# Editing a minibinder against a bacterial dUTP diphosphatase

The surface this minibinder covered was a patch of short strands and loops on a bacterial dUTP diphosphatase. A tyrosine and an isoleucine offered hydrophobic surface there, and several glutamates and aspartates supplied negative charge.

The target sequence: MPIKLKKTNPDAVIPQFKTKGSAGADLYASEECYVRSGTTELVKTGISLAIPEGYCGLVQGRSGLSLKGNYHVKTGTIDSDYRGEIGVIVSNSDRFEDLIIAKGDRIAQILFIAVSQVDFIECHSLDDTERGSGGFGSTGINDGMP

The 84-residue starting binder: EKVTAELEFLSESRNPEGNLVRRFRVTIFSEGRPPVVREIDVVFREGKPLAVLARGFSRKALMAVHRAVRKMYGRPVRIRPLDQ

Computed backbone of the complex, before any changes:
Amino acid sequence: MPIKLKKTNPDAVIPQFKTKGSAGADLYASEECYVRSGTTELVKTGISLAIPEGYCGLVQGRSGLSLKGNYHVKTGTIDSDYRGEIGVIVSNSDRFEDLIIAKGDRIAQILFIAVSQVDFIECHSLDDTERGSGGFGSTGINDGMP
Amino acid sequence: EKVTAELEFLSESRNPEGNLVRRFRVTIFSEGRPPVVREIDVVFREGKPLAVLARGFSRKALMAVHRAVRKMYGRPVRIRPLDQ
């Protein structure tokens, strides 16, 4: 499935699937970013995508980030009609140490997921299934506290 | 404005926790300004650089120091500012 990509920064790196079995493509920082202790920053990737209708991009963290520690990538959804630069939200929860993300660092991944919109129909009740609401099975576990 | 840093090894020691600490003289170059000379410590654990201890550096200077240390040791390090 081809996706049109525009570099918004000449230093941007095109996302790459590490292997043929990879679920996500690596996203790279297009510029150096300083993430102070206890803060959250938007890290620029220098790219924009034309994701096809019926799909979204899911930005999330990846295992084995080059800098390990008390920082996290916040999950983000990229809609098919979004044409702005893709940014990665990085939070540094370390109490003492600042994080510097270098230009070209792998900072996240993006997955391309088929999605559907549905029409919600409000009903008074839902039809039962053989699984049910899990009522009898579930109530045997934890007294059913709310 | 581009800020760069050059490192000169001064000494090494061990801190009270037993970690290797290497002290460097840092020369900071900024366009249109005289070079500024400071010191940093790089703390190691199990032979790998862990963190840079720094006092009296601007954000841009810390980014330049990080680039220099990363180039020297081939891996990223965290920054621990010792001042506000």
């Amino acid at each position: 499935m081809p996706i049109k990509l525009k570099k918004t920064n000449p230093d941007a790196v095109i996302p790459q699937f590490k292997t043929k079995g990879s679920a996500g493509a690596d996203l790279y920082a297009s510029e150096e970013c300083y993430v102070r202790s206890g803060t959250t920053e938007l890290v620029k990737t220098g790219i924009s995508l034309a994701i096809p209708e019926g799909y979204c991009g899911l930005v999330q963290g990846r295992s084995g980030l080059s800098l390990k520690g008390n920082y996290h990538v916040k999950t983000g959804t990229i809609d098919s009609d979004y044409r702005g630069e893709i940014g990665v939200i990085v939070s540094n929860s370390d109490r003492f140490e600042d994080l510097i993300i270098a230009k070209g660092d792998r900072i996240a991944q993006i997955l391309f997921i088929a999605v559907s919109q549905v029409d919600f129909i409000e009903c008074h009740s839902l039809d039962d299934t053989e699984r049910g609401s899990g009522g009898f099975g579930s109530t045997g576990i934890n007294d059913g506290m709310p | 404005e581009k800020v760069t840093a050059e490192l000169e090894f001064l000494s090494e020691s061990r801190n009270p926790e037993g970690n290797l600490v290497r002290r460097f003289r840092v020369t900071i170059f900024s366009e249109g300004r005289p070079p500024v000379v400071r010191e940093i410590d790089v703390v190691f654990r199990e032979g790998k650089p862990l963190a840079v201890l720094a006092r009296g550096f601007s954000r841009k200077a810390l980014m330049a120091v990080h680039r220099a240390v990363r180039k020297m040791y081939g891996r990223p390090v965290r920054i621990r500012p010792l001042d506000q």

Nothing here was measured at the bench: the structures and every change in binding came from computation.

At the start, the binder's first helix laid R59 and L62 against target Y34, M63 across E32, Y34 and I100, and H66 against I100. On the same helix, R67 and R70 formed salt bridges with target E32 and D105. Residues 78 to 81, in the binder's fifth strand, ran alongside target E97 to I100. Each design below was made from, and compared with, the best one so far, called the parent sequence.

## R70→K and I79→Q

With R70→K and I79→Q swapped in, the binder ended up far weaker in the prediction. In the parent sequence, R70 paired with target D105, while I79 rested on target I100 and shared a backbone hydrogen bond with D98. The new design had no reliable binding pose. A shorter reach at 70 or a polar group at 79 could have been responsible.

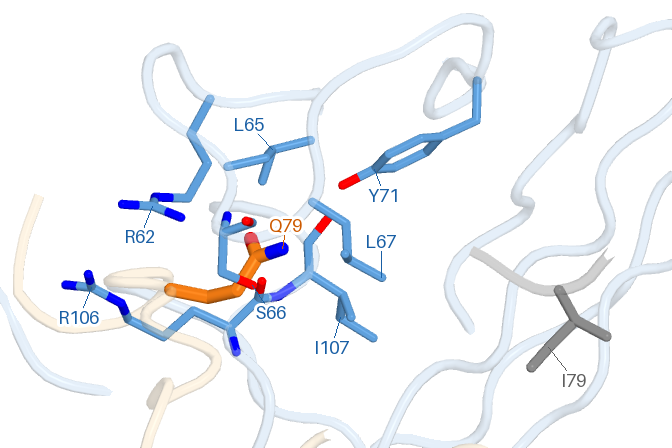
I79→Q, with the old side chain in gray, the new one in orange, and target residues including L65, S66, L67 and Y71 in blue. Each close-up shows one of several predicted models, with close polar atoms joined by dashes; the description keeps to bonds found in a majority of the models.

## R67→A and R80→V

When R67→A and R80→V went into the binder, predicted affinity fell sharply. These arginines had formed salt bridges with target E32 and E97, and without them the binder could not be placed with confidence. Removing two positive charges probably suited this acidic surface poorly.

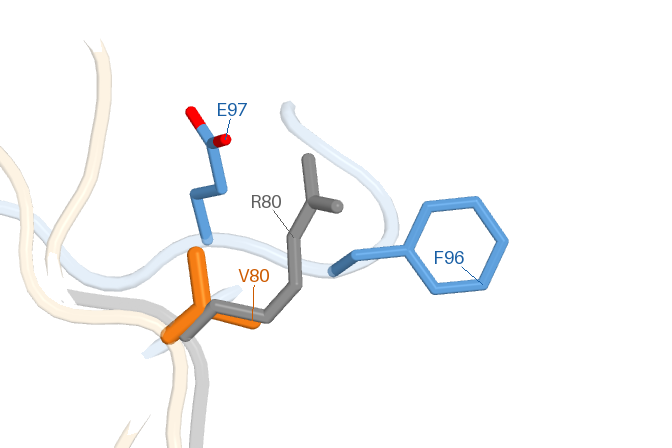
R80→V, shown with target F96 and E97.

## R59→I and M63→F

Taken together, R59→I and M63→F were a predicted improvement. Isoleucine at 59 lay against target Y34, as arginine had. Phenylalanine at 63 kept methionine's contacts with target E32, Y34 and I100 and added C33. A rigid ring may have covered this patch more fully, although neither edit was tested alone. Both were carried forward into the new parent sequence.

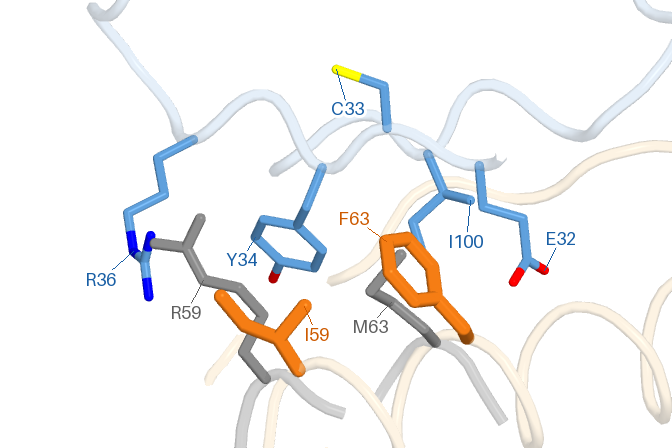
R59→I and M63→F, with target E32, C33, Y34, R36 and I100.

## R78→K

Swapping in R78→K gave a weaker predicted binder. In the parent sequence, R78 formed a salt bridge with target D94 and lay against E97 and L99. Lysine kept E97 and touched target L67, but lost the other two. Since the charge was unchanged, arginine's longer reach and broad hydrogen-bonding tip probably mattered.

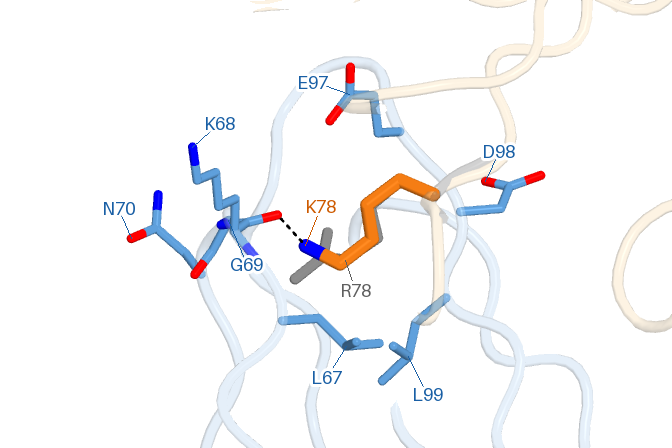
R78→K, with target residues including L67, N70, E97 and L99.

## I59→Y and P81→N

When I59→Y and P81→N were introduced, modelled affinity fell. Tyrosine kept target Y34 and reached R36, but asparagine only grazed Y34 and D98, where proline had sat against D98. Elsewhere, binder R78 gained contact with target Y71, while R67 and R80 lost their packing against target E32 and E97. The added contacts apparently did not make up for the loosened ones.

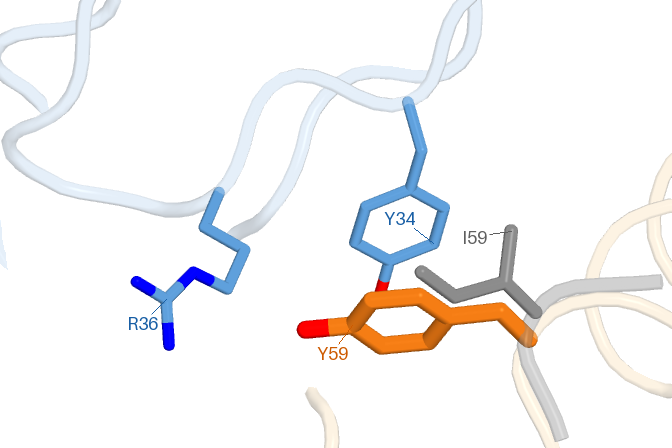
I59→Y, shown with target Y34 and R36.

## L62→M

The verdict on L62→M was a large predicted setback. Leucine had rested against target Y34, and the methionine version found no convincing pose. Both side chains are hydrophobic, so the position seemed to depend on leucine's compact, branched shape.

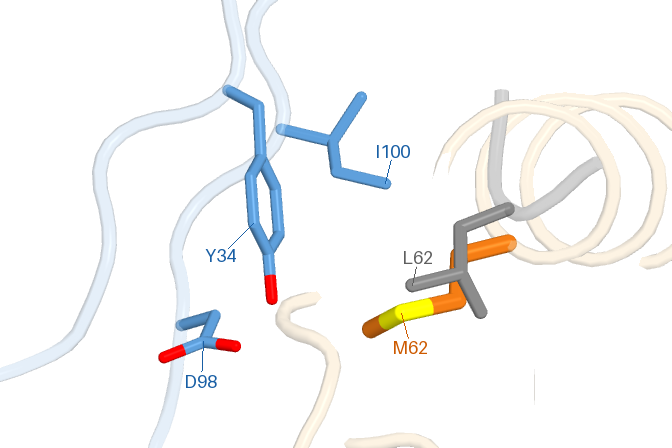
L62→M, with target Y34, D98 and I100.

## I79→T

With I79→T swapped in, the binder was predicted to be much weaker, and its placement became uncertain. Threonine could in principle still make the backbone hydrogen bond to target D98, but it is smaller and more polar than isoleucine. Poorer hydrophobic packing against target I100 was a likely cause, which would also fit the earlier design containing glutamine here.

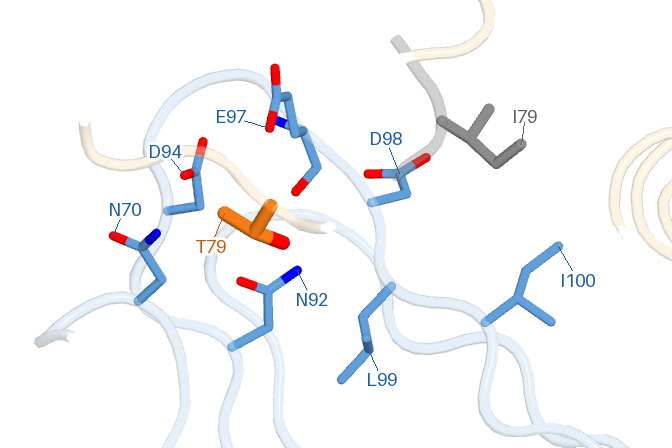
I79→T, with target residues including D98, L99 and I100.

## R70→V and R80→H

Putting R70→V and R80→H into the binder sent computed affinity steeply down. No dependable pose remained. Valine cannot replace the salt bridge to target D105, and histidine, short and mostly neutral, is a poor substitute opposite target E97. Either loss could have driven the result.

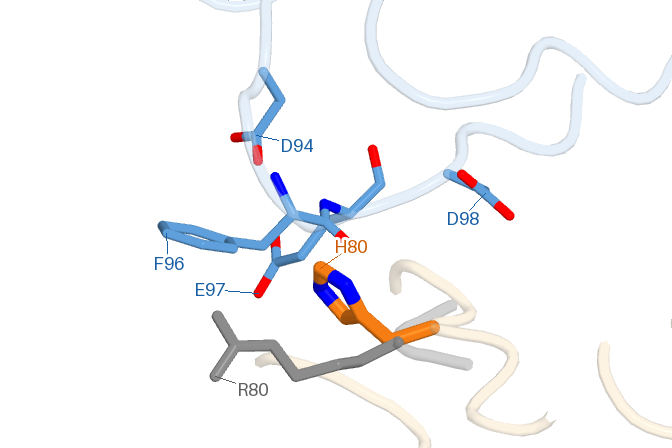
R80→H, with target D94, F96, E97 and D98.

## Q84→R

In short, Q84→R was a predicted improvement. Glutamine, in the loop at the binder's C terminus, had made no lasting contact with the target. Arginine formed a salt bridge with target D98, though it also came near the positive charge of target R36. The attraction apparently outweighed the repulsion, and R84 joined the parent sequence.

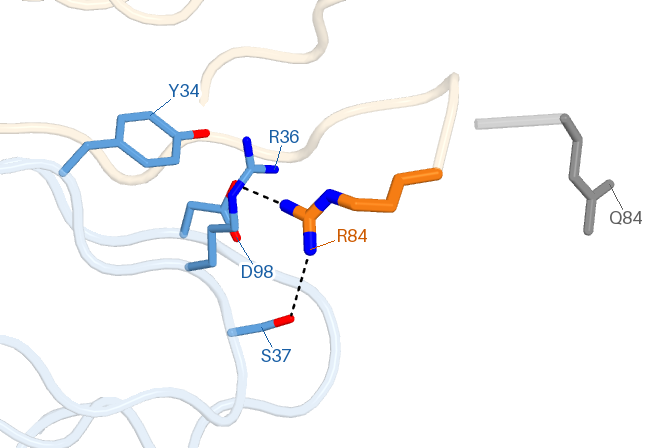
Q84→R, with target Y34, R36, S37 and D98.

## L50→A

Swapping in L50→A produced a stronger predicted binder. Neither leucine nor alanine, on the binder's fourth strand, touched the target consistently, so direct contacts did not explain the gain. A salt bridge did appear between binder R45 and target E97, perhaps because the smaller side chain let its neighbors shift. The edit was carried forward.

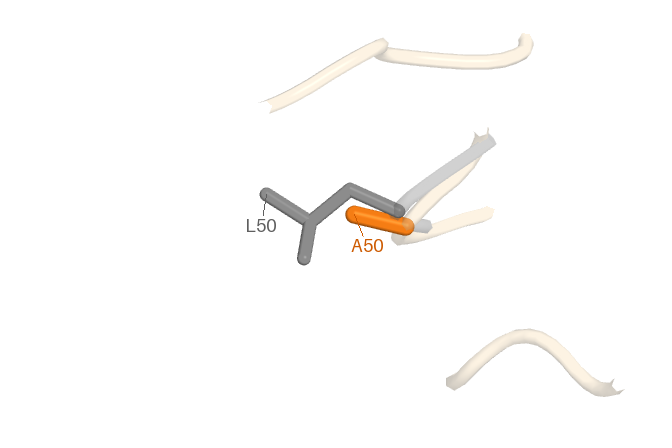
L50→A, with no target residue near enough to be drawn.

## A51→H and H66→Y

When A51→H and H66→Y went in, expected affinity dropped a long way. On the fourth strand, A51 had only brushed target E97, whereas histidine lay against it and made a hydrogen bond. Tyrosine at 66 still met target I100, but binder R78 lost its hydrogen bond to target N92. One or both larger side chains may have disturbed the fit.

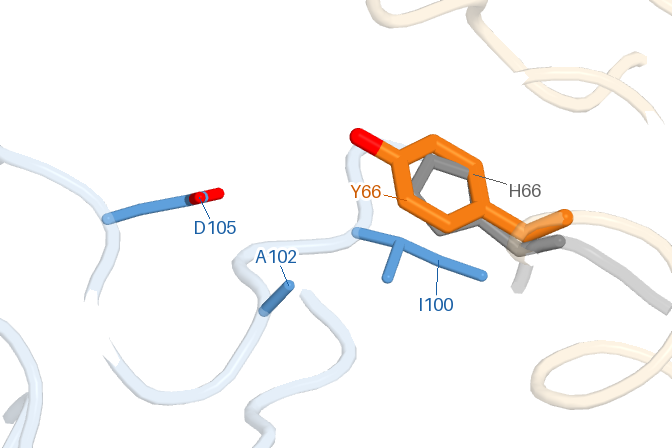
H66→Y, with target I100, A102 and D105.

## H66→Q

H66→Q amounted to a major setback in the prediction. Glutamine touched target I100 just as histidine had, so the contacts offered no clear explanation. Histidine's small, flat ring may have fitted there better than a flexible amide side chain.

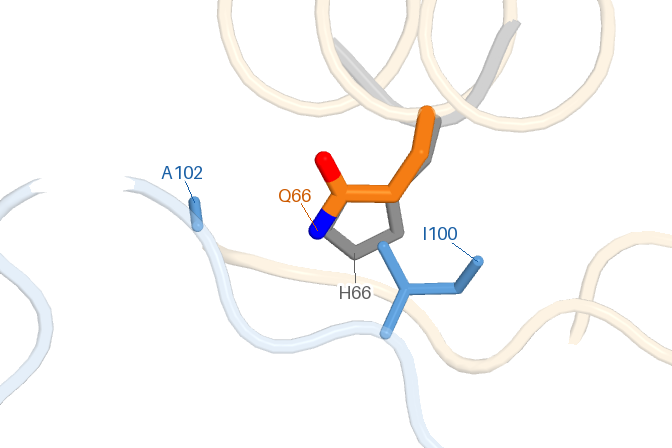
H66→Q, shown with target I100 and A102.

## R67→N and R80→E

With R67→N and R80→E swapped in, the modelled binder ended up far weaker and had no trustworthy pose. In the parent sequence, R67 paired with target E32, and R80 lay against target F96 and E97. Asparagine removed a positive charge and glutamate put a negative one near E97, both plausible liabilities on an acidic surface.

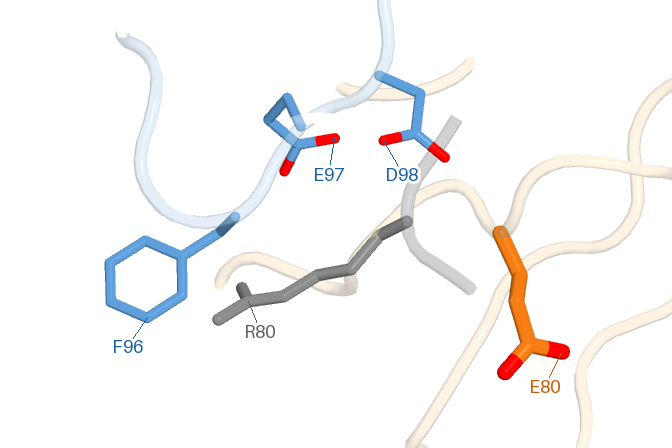
R80→E, with target F96, E97 and D98.

## R67→I

When R67→I went in alone, predicted affinity fell heavily. The salt bridge to target E32 disappeared, and isoleucine made no stable contact in its place. This suggested that the charge pair was important, and that losing it could have contributed to the earlier results with alanine and asparagine here.

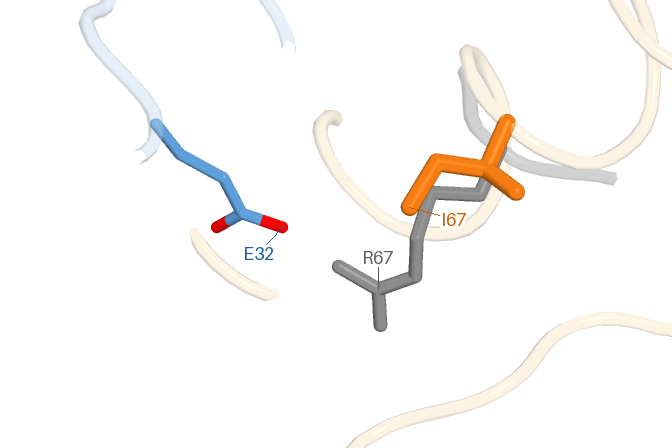
R67→I, shown with target E32.

## H66→L

The computed result for H66→L was a severe setback. Leucine might seem a natural partner for target I100, which histidine had touched, yet the design settled into no clear pose. Together with the glutamine and tyrosine designs, this suggested a need for histidine's particular combination of size, shape and polarity.

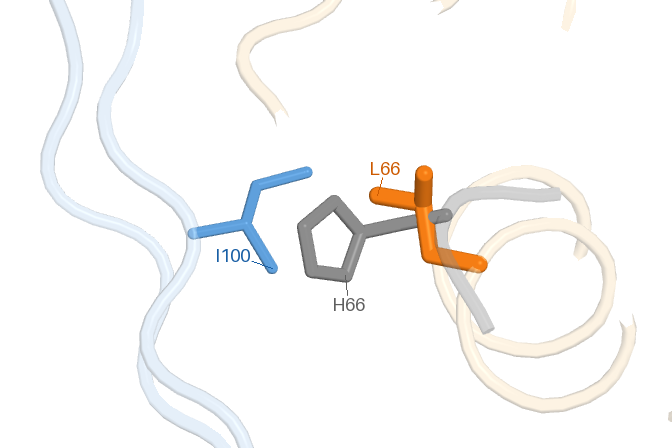
H66→L, shown with target I100.

## L62→F

Swapping in L62→F left the binder much weaker by prediction. Leucine's contact with target Y34 gave way to a complex that could not be modelled reliably. Phenylalanine can stack on tyrosine, but here it may have been too bulky. As with methionine, being hydrophobic did not appear to be enough.

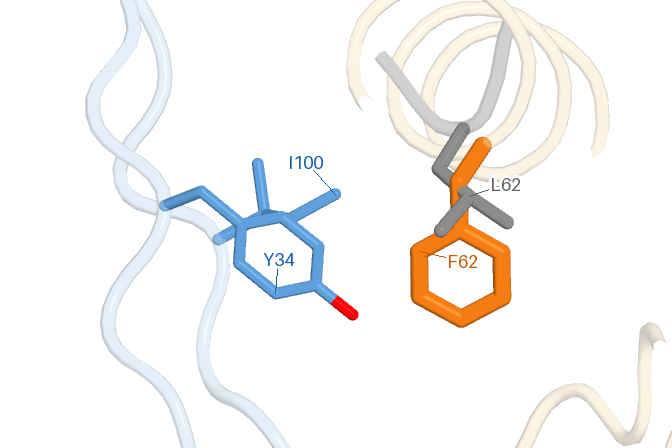
L62→F, with target Y34 and I100.

## F63→Y and R80→A

When F63→Y and R80→A were put into the binder, predicted affinity plunged, and the pose was left unresolved. F63 had covered target E32, C33, Y34 and I100, where an added hydroxyl may have been hard to accommodate. Alanine at 80 removed most of the side chain that had met target F96 and E97. The two effects could not be separated.

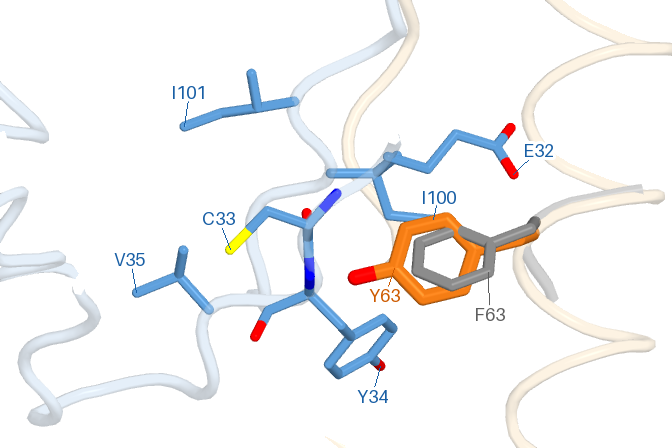
F63→Y, with target residues including E32, C33, Y34 and I100.

## The final design: L50→A, R59→I, M63→F and Q84→R

The best design overall had this sequence: EKVTAELEFLSESRNPEGNLVRRFRVTIFSEGRPPVVREIDVVFREGKPAAVLARGFSIKALFAVHRAVRKMYGRPVRIRPLDR

It was predicted to bind far better than the starting design, with a confidently modelled interface.

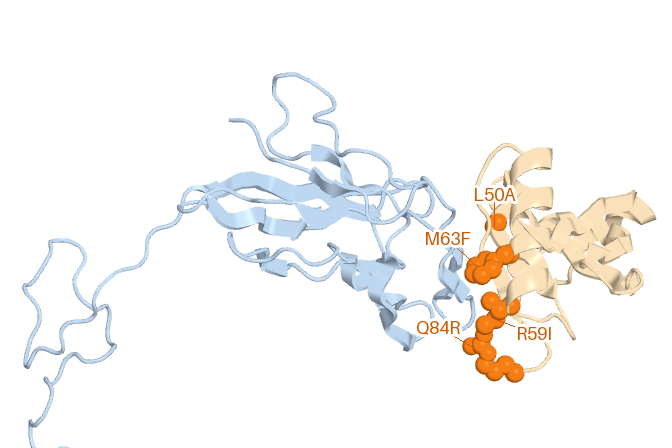
The whole final complex, with the target in pale blue, the binder in pale orange, and side chains that differ from the start as orange spheres.

## What this target wants from a binder

The predictions favored a closely fitted, largely hydrophobic cover for target Y34 and I100. On the binder's helix, that meant leucine at 62, histidine at 66, and the jointly introduced isoleucine at 59 and phenylalanine at 63. On the fifth strand, it meant isoleucine at 79, with its side chain on target I100 and its backbone bonded to D98, and proline at 81 resting on D98.

Around that core, they favored arginines facing the target's acidic groups: binder R67 with E32, R70 with D105, R45 and R80 with E97, and R84 with D98. Binder R78 ended up hydrogen-bonded to target N92 and the backbone of N70. Single edits supported arginine at 67, 78 and 84, whereas 70 and 80 were changed only alongside other positions, and 45 was never changed. Away from direct contact, alanine was preferred to leucine at 50.

The predictions argued against removing those positive charges, making position 79 polar, or replacing L62 or H66. Even conservative edits, such as leucine to methionine at 62 or arginine to lysine at 78, lowered the expected affinity.